Designing a minibinder against YukD

The target is YukD from Bacillaceae, with this sequence: MATQSHINVTVDFSLCQDGAYDVRIPIGQPVKQLIGNIIDALKLDVRKEELFAMQVPLKQLILADDDRIAAFPITNGDVLVVLPSTSARTNVS

The starting binder has this sequence: SRYFTKEQLKYRKEFLEKAKEVFKKVVERGGLSSKEVLEEFLKELVKLAEKEPAYNPFLFEALVEYGEELGLSEEEAEEILEENAPNIMYIRP

Structure prediction before any mutation:
């Protein structure tokens, strides 16, 4: 029985004024923790926010802070777009 | 093709220098199989990365390099990493 702990993806921070990164990431932790860990590991100039979300556009999926990649049909080669918090945009809610 | 930023290269250099010393100490303990040496090596590298998350992208590179020195394949090194550090993001070299 194969238990997958990581996937190969592109994490795209372009909406957060950064670039896209090809990384192998864990799938069992909350997205909020994952995004923060990626920012720290890559030393990205992205403001950490209390709330982040991820979008998988080709699969029409949105993952909120407390979601885990493992619970969704996200696979190797997918592009995960990091959505900035409302406090980082001109149209805050 | 991907390249590292100046800051990332600084952390890679620091990490690989520390990893070299850690590996020497683990091997010097004696009485361990190749797999056990690499597992102990990884445990020490994880401790370094807990203090400095910017080391995380390079953990696999170090594990492959020193695993090869121990006669372990890249695939075996990846299995050891995922079994022992399932929550760490990294970059495949």

All structures and effects on binding described here are computed predictions, and none has been measured in a laboratory.

Problem 1. The starting design is the first template. What does I88L, in the binder's C-terminal loop, do to it?

Solution. It is predicted to weaken binding, so the template stays. Binder I88 hydrogen bonds through its backbone to target H6, but the leucine variant cannot be placed reliably on the target. Since leucine offers the same backbone groups, that contact does not explain the loss.

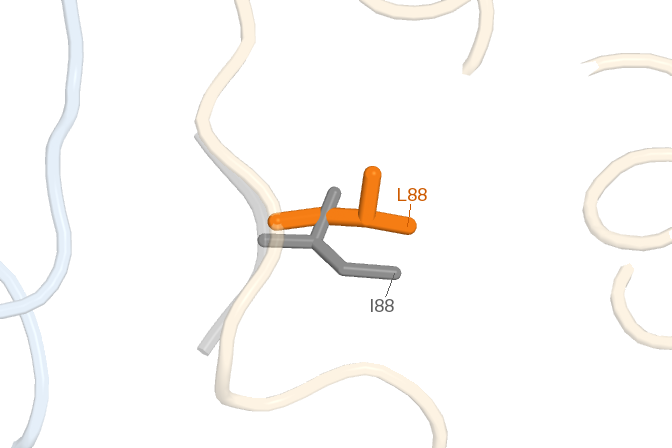
Binder substitution I88L, with the old side chain gray and the new one orange; target residues, blue in close-ups, are too distant to be drawn here. Only one of the repeated predictions is pictured each time, with dashes for its possible hydrogen bonds; the text counts only contacts that most of the models share.

Problem 2. How does the template respond to A54F/R92Q, in helix 3 and the terminal loop?

Solution. The pair is expected to reduce affinity sharply and is discarded. In the template, A54 rests against target K43 and R92 against target R24, whereas the variant has no dependable binding arrangement. A phenyl ring may be too bulky for the alanine's place, though this round cannot separate the two substitutions.

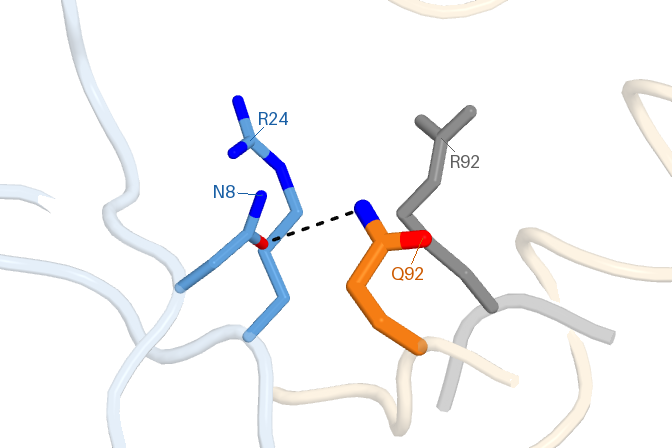
Binder substitution R92Q with target N8 and R24.

Problem 3. What follows from M89L in the terminal loop?

Solution. This is predicted to impair binding severely, and methionine stays. Binder M89 lies on a hydrophobic patch formed by target V23, I25, A41 and L42. With leucine the binder's position becomes uncertain, perhaps because a shorter, branched side chain cannot follow the same surface.

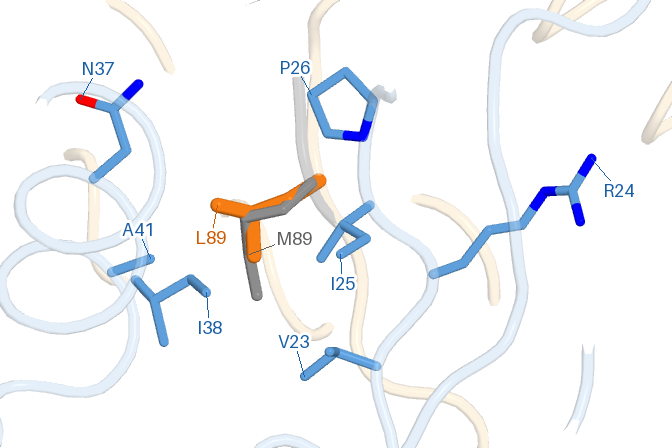
Binder substitution M89L among target V23, R24, I25, P26, N37, I38 and A41.

Problem 4. Y11F/F60M alters helices 1 and 3. What is the effect?

Solution. The pair is predicted to strengthen binding and enters the template. Binder F11 leans on target K43 as tyrosine did, so that contact does not need the hydroxyl. Binder position 60 has no consistent contact with the target before or after. The contacts leave the gain unexplained, and neither substitution can be credited alone.

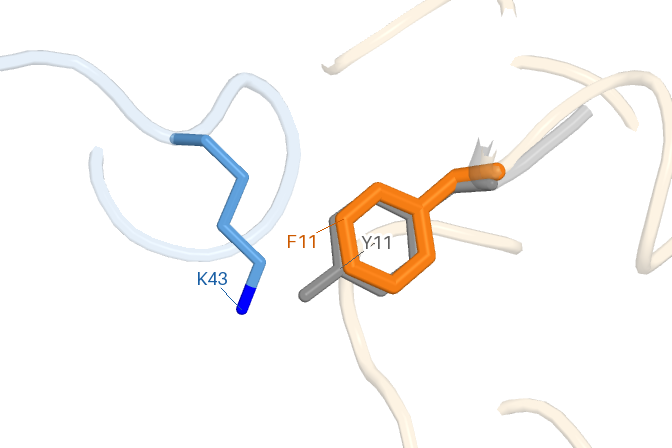
Binder substitution Y11F beside target K43.

Problem 5. On this template, how does E7M/E82F, in helices 1 and 4, fare?

Solution. It is expected to reduce affinity greatly and is dropped. Binder E7 had touched target K43, while binder E82 lay against target H6 and formed a salt bridge with target R24. No trustworthy complex emerges for the variant. Removing negative charges beside these positive residues is a plausible cause, with each substitution's share unknown.

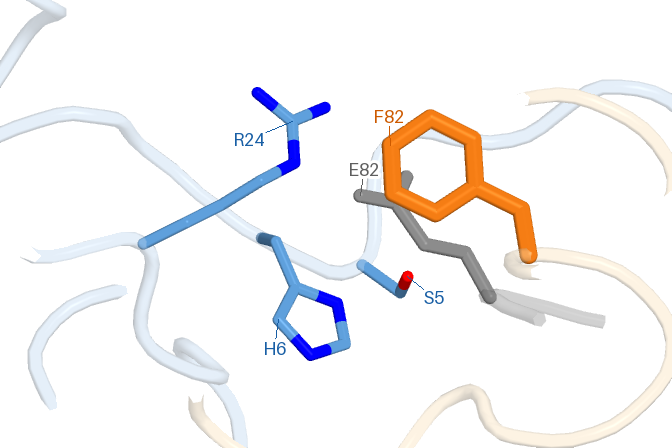
Binder substitution E82F with target S5, H6 and R24.

Problem 6. What does the loop substitution I88L do now that the template carries Y11F/F60M?

Solution. Again it is predicted to impair binding, and isoleucine is retained. This time the complex can be read: binder L88 keeps the backbone hydrogen bond to target H6, but its neighbour M89 loses a contact with target I38. Moving the side chain's branch point may shift how the loop presents that neighbour.

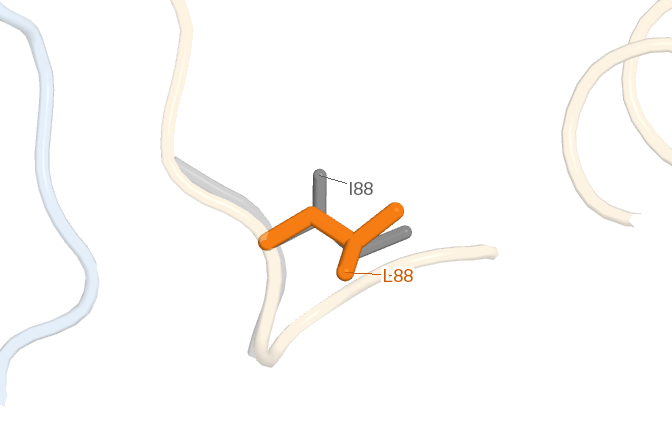
Binder substitution I88L, with no target residue near enough to show.

Problem 7. What happens with Y90W/R92Q, both in the terminal loop?

Solution. Together they are predicted to weaken binding greatly, so neither is kept. Binder Y90 lies against target H6 and R24, joining R24 by a backbone-to-backbone hydrogen bond as well as further hydrogen bonding. Binder R92 also touches that arginine. The variant finds no reliable placement. Tryptophan may crowd a closely fitted site, but R92Q was also present in round 2 and could contribute to both losses.

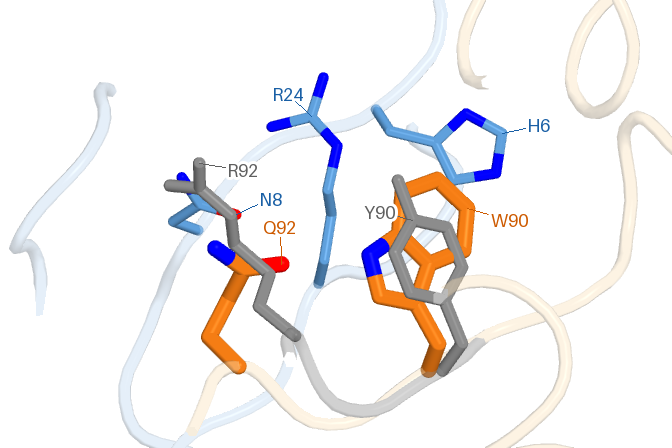
Binder substitutions Y90W/R92Q with target H6, N8 and R24.

Problem 8. How does L81F, in helix 4, affect the design?

Solution. It is expected to enhance affinity and joins the template. Binder L81 makes no sustained contact with the target, whereas F81 just grazes target H6. The larger ring may fill space at the interface edge or steady helix 4, although so light a touch is a thin explanation.

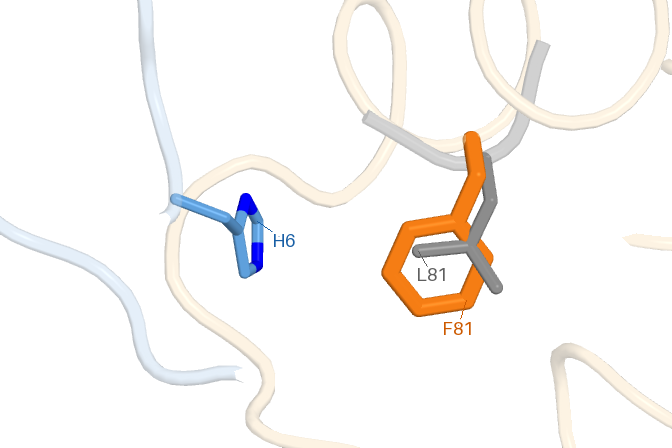
Binder substitution L81F near target H6.

Problem 9. What is the result of Q8K/E82N, in helices 1 and 4?

Solution. The combination is predicted to impair binding and is set aside. Binder K8 preserves glutamine's hydrogen bond to the backbone of target L42 and adds packing there. Binder E82, which in this template hydrogen bonds to target S5 and forms a salt bridge with target R24, gives way to an asparagine that hydrogen bonds to target S5 and H6. Binder F81 also settles against H6. The lost charge pair probably outweighs these additions, though Q8K may play a part.

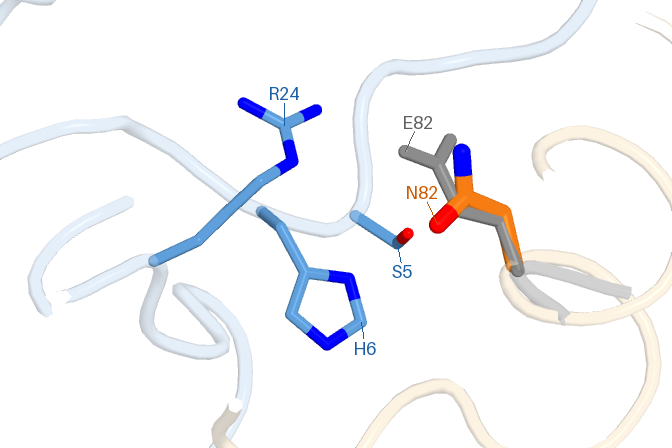
Binder substitution E82N with target S5, H6 and R24.

Problem 10. How does the loop substitution M89L fare on the present template?

Solution. It is expected to reduce affinity steeply, leaving the template unchanged. Binder M89 covers target V23, I25, A41 and L42. Leucine holds on to I25 and A41 and picks up target N37 and I38, but lets go of V23 and L42. This suggests that hydrophobicity alone is insufficient and that reach across the patch matters.

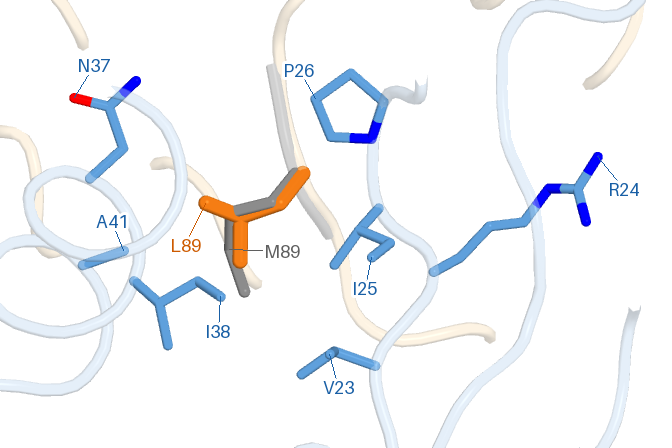
Binder substitution M89L with nearby target residues including V23, I25, N37, I38 and A41.

Problem 11. What does M89F/R92K do in the same loop?

Solution. This pair is predicted to improve binding and is carried forward. Like leucine, binder F89 meets target I25, N37, I38 and A41 and gives up L42, but it also retains target V23. Binder K92 only brushes target N8 and R24, where arginine had packed against them. Elsewhere, binder N56 gains contact with target A41, and binder E7 leaves target K43. A ring broad enough to span the target's strand and helix is a plausible source of the gain, but M89F is never tested alone.

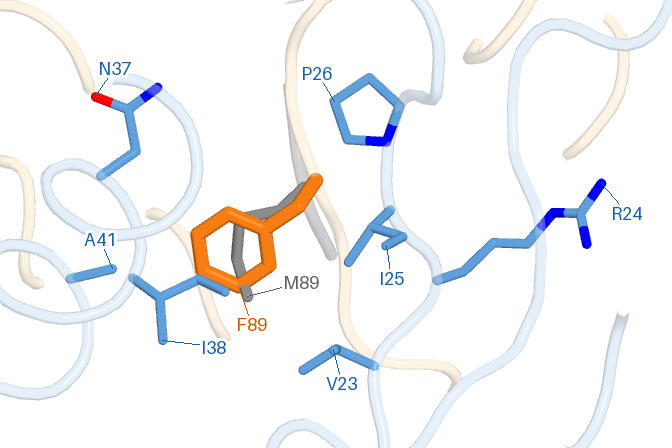
Binder substitution M89F among target V23, R24, I25, P26, N37, I38 and A41.

Problem 12. A54Q/I91H changes helix 3 and the terminal loop. What comes of it?

Solution. It is predicted to weaken binding drastically and is rejected. In the template, A54 sits against target K43, and I91 lightly touches target D22, V23 and L42. The variant's placement is too uncertain to assign contacts. As in round 2, a larger residue at binder position 54 may not fit, or the polar histidine may be poorly suited to the edge of the hydrophobic patch.

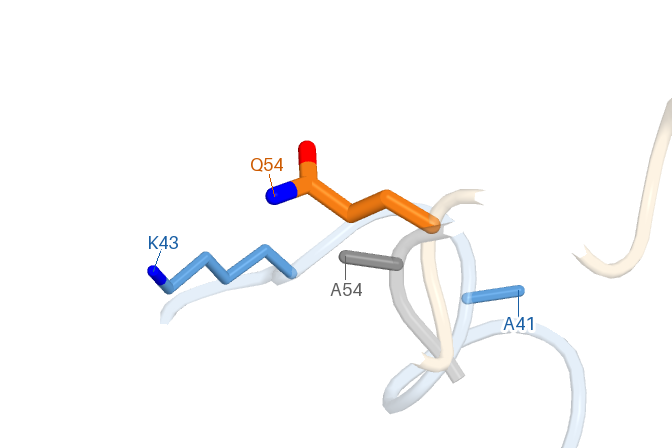
Binder substitution A54Q with target A41 and K43.

Problem 13. What is the effect of E82P in helix 4?

Solution. Proline is expected to reduce affinity greatly, so glutamate remains. Binder E82 supplies packing against target H6 and the salt bridge to target R24, and the variant yields no credible complex. Proline both removes the charge and tends to disrupt helices, so either effect could be responsible.

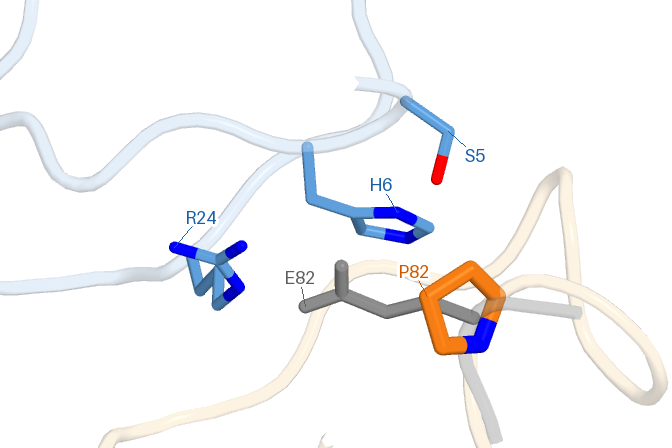
Binder substitution E82P with target S5, H6 and R24.

Problem 14. How does P53S/E82M, in helices 3 and 4, compare with the template?

Solution. It is predicted to impair binding severely and is not adopted. Binder P53 rests on target D40, while serine touches both D40 and A41 and hydrogen bonds to the D40 backbone. Binder M82 stays against target H6 but cannot form the salt bridge to target R24, which now has the like charge of binder K92 close by. Contacts from binder N56 to target A41 and from binder F89 to target N37 also disappear. The worsened charge balance around R24 is a likely cause, although P53S cannot be cleared.

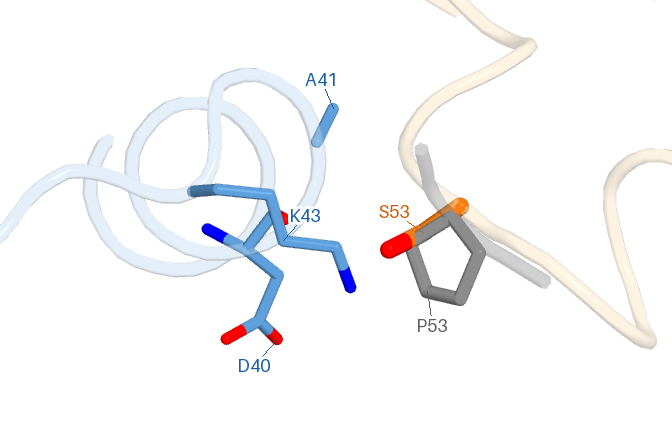
Binder substitution P53S with target D40, A41 and K43.

Problem 15. What about E68K/I88V, in helix 3 and the terminal loop?

Solution. Predicted affinity is essentially unchanged, and the template stays as it is. Binder position 68 has no lasting target contact with either charge, and binder V88 maintains the backbone hydrogen bond to target H6. Valine, like isoleucine and unlike leucine, branches at the beta carbon, which may preserve the loop's extended shape.

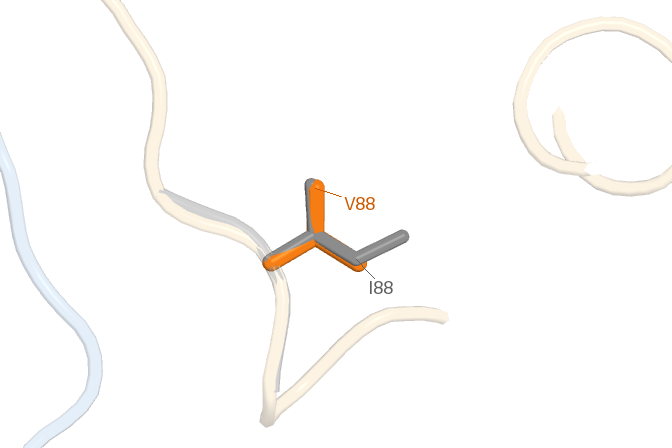
Binder substitution I88V, with no target residue close enough to appear.

Problem 16. What does N87D do in the terminal loop?

Solution. It is predicted to weaken binding, so asparagine is kept. Both N87 and D87 of the binder hydrogen bond through the backbone to target Q29. The added negative charge may be unwelcome here, but the contacts show no reason for the loss.

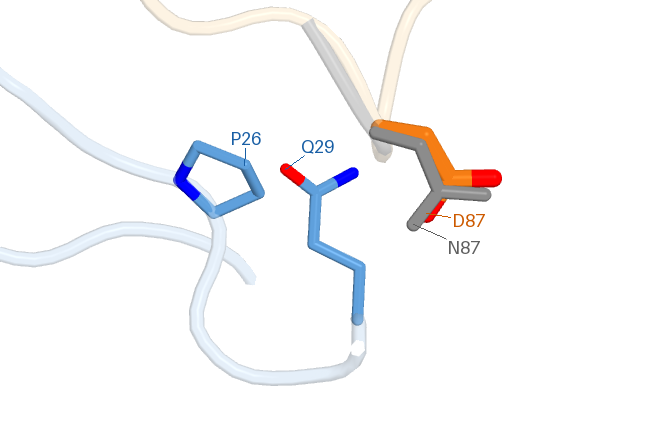
Binder substitution N87D with target P26 and Q29.

The best design overall is the template from round 11. It carries Y11F/F60M/L81F/M89F/R92K, a set expected to enhance affinity greatly over the start, and its interface is predicted with confidence.

Its sequence is: SRYFTKEQLKFRKEFLEKAKEVFKKVVERGGLSSKEVLEEFLKELVKLAEKEPAYNPFLMEALVEYGEELGLSEEEAEEIFEENAPNIFYIKP

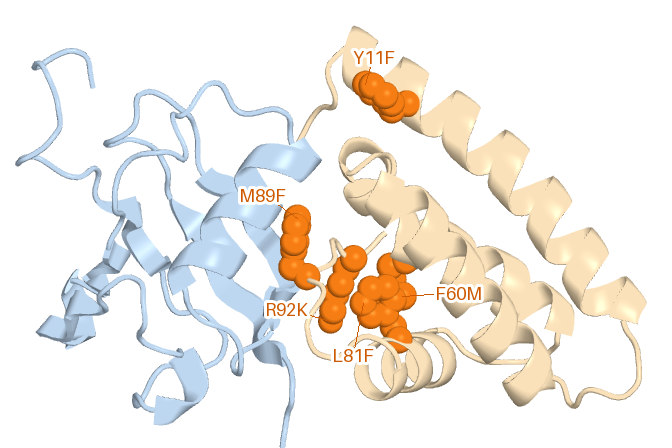
The whole final complex, with the target pale blue, the binder pale orange and the side chains that differ from the start as orange spheres.

Against YukD, the predictions favor a binder loop held by backbone hydrogen bonds, from N87 to target Q29, I88 to target H6 and Y90 to target R24. They favor asparagine over aspartate at 87, isoleucine or valine over leucine at 88, and keeping tyrosine at 90. Binder position 89 appears to need a hydrophobic side chain that reaches target V23 as well as I25 and A41, as methionine and phenylalanine do and leucine does not.

Around that loop, the predictions favor acidic partners for the target's positive residues. Binder E82 pairs with target R24, and every variant replacing it fares worse. Binder E52 pairs with target K43, though it is never varied. Binder P53, A54, N56 and P57 fit against the target stretch from D40 to K43, with binder F11 beside K43, and phenylalanine is preferred to leucine at binder position 81, near target H6. The clearest things to avoid are leucine at binder position 88 or 89 and loss of the glutamate at 82. On the weaker evidence of paired substitutions, the predictions also disfavor a larger residue at 54, tryptophan at 90, histidine at 91 and glutamine at 92.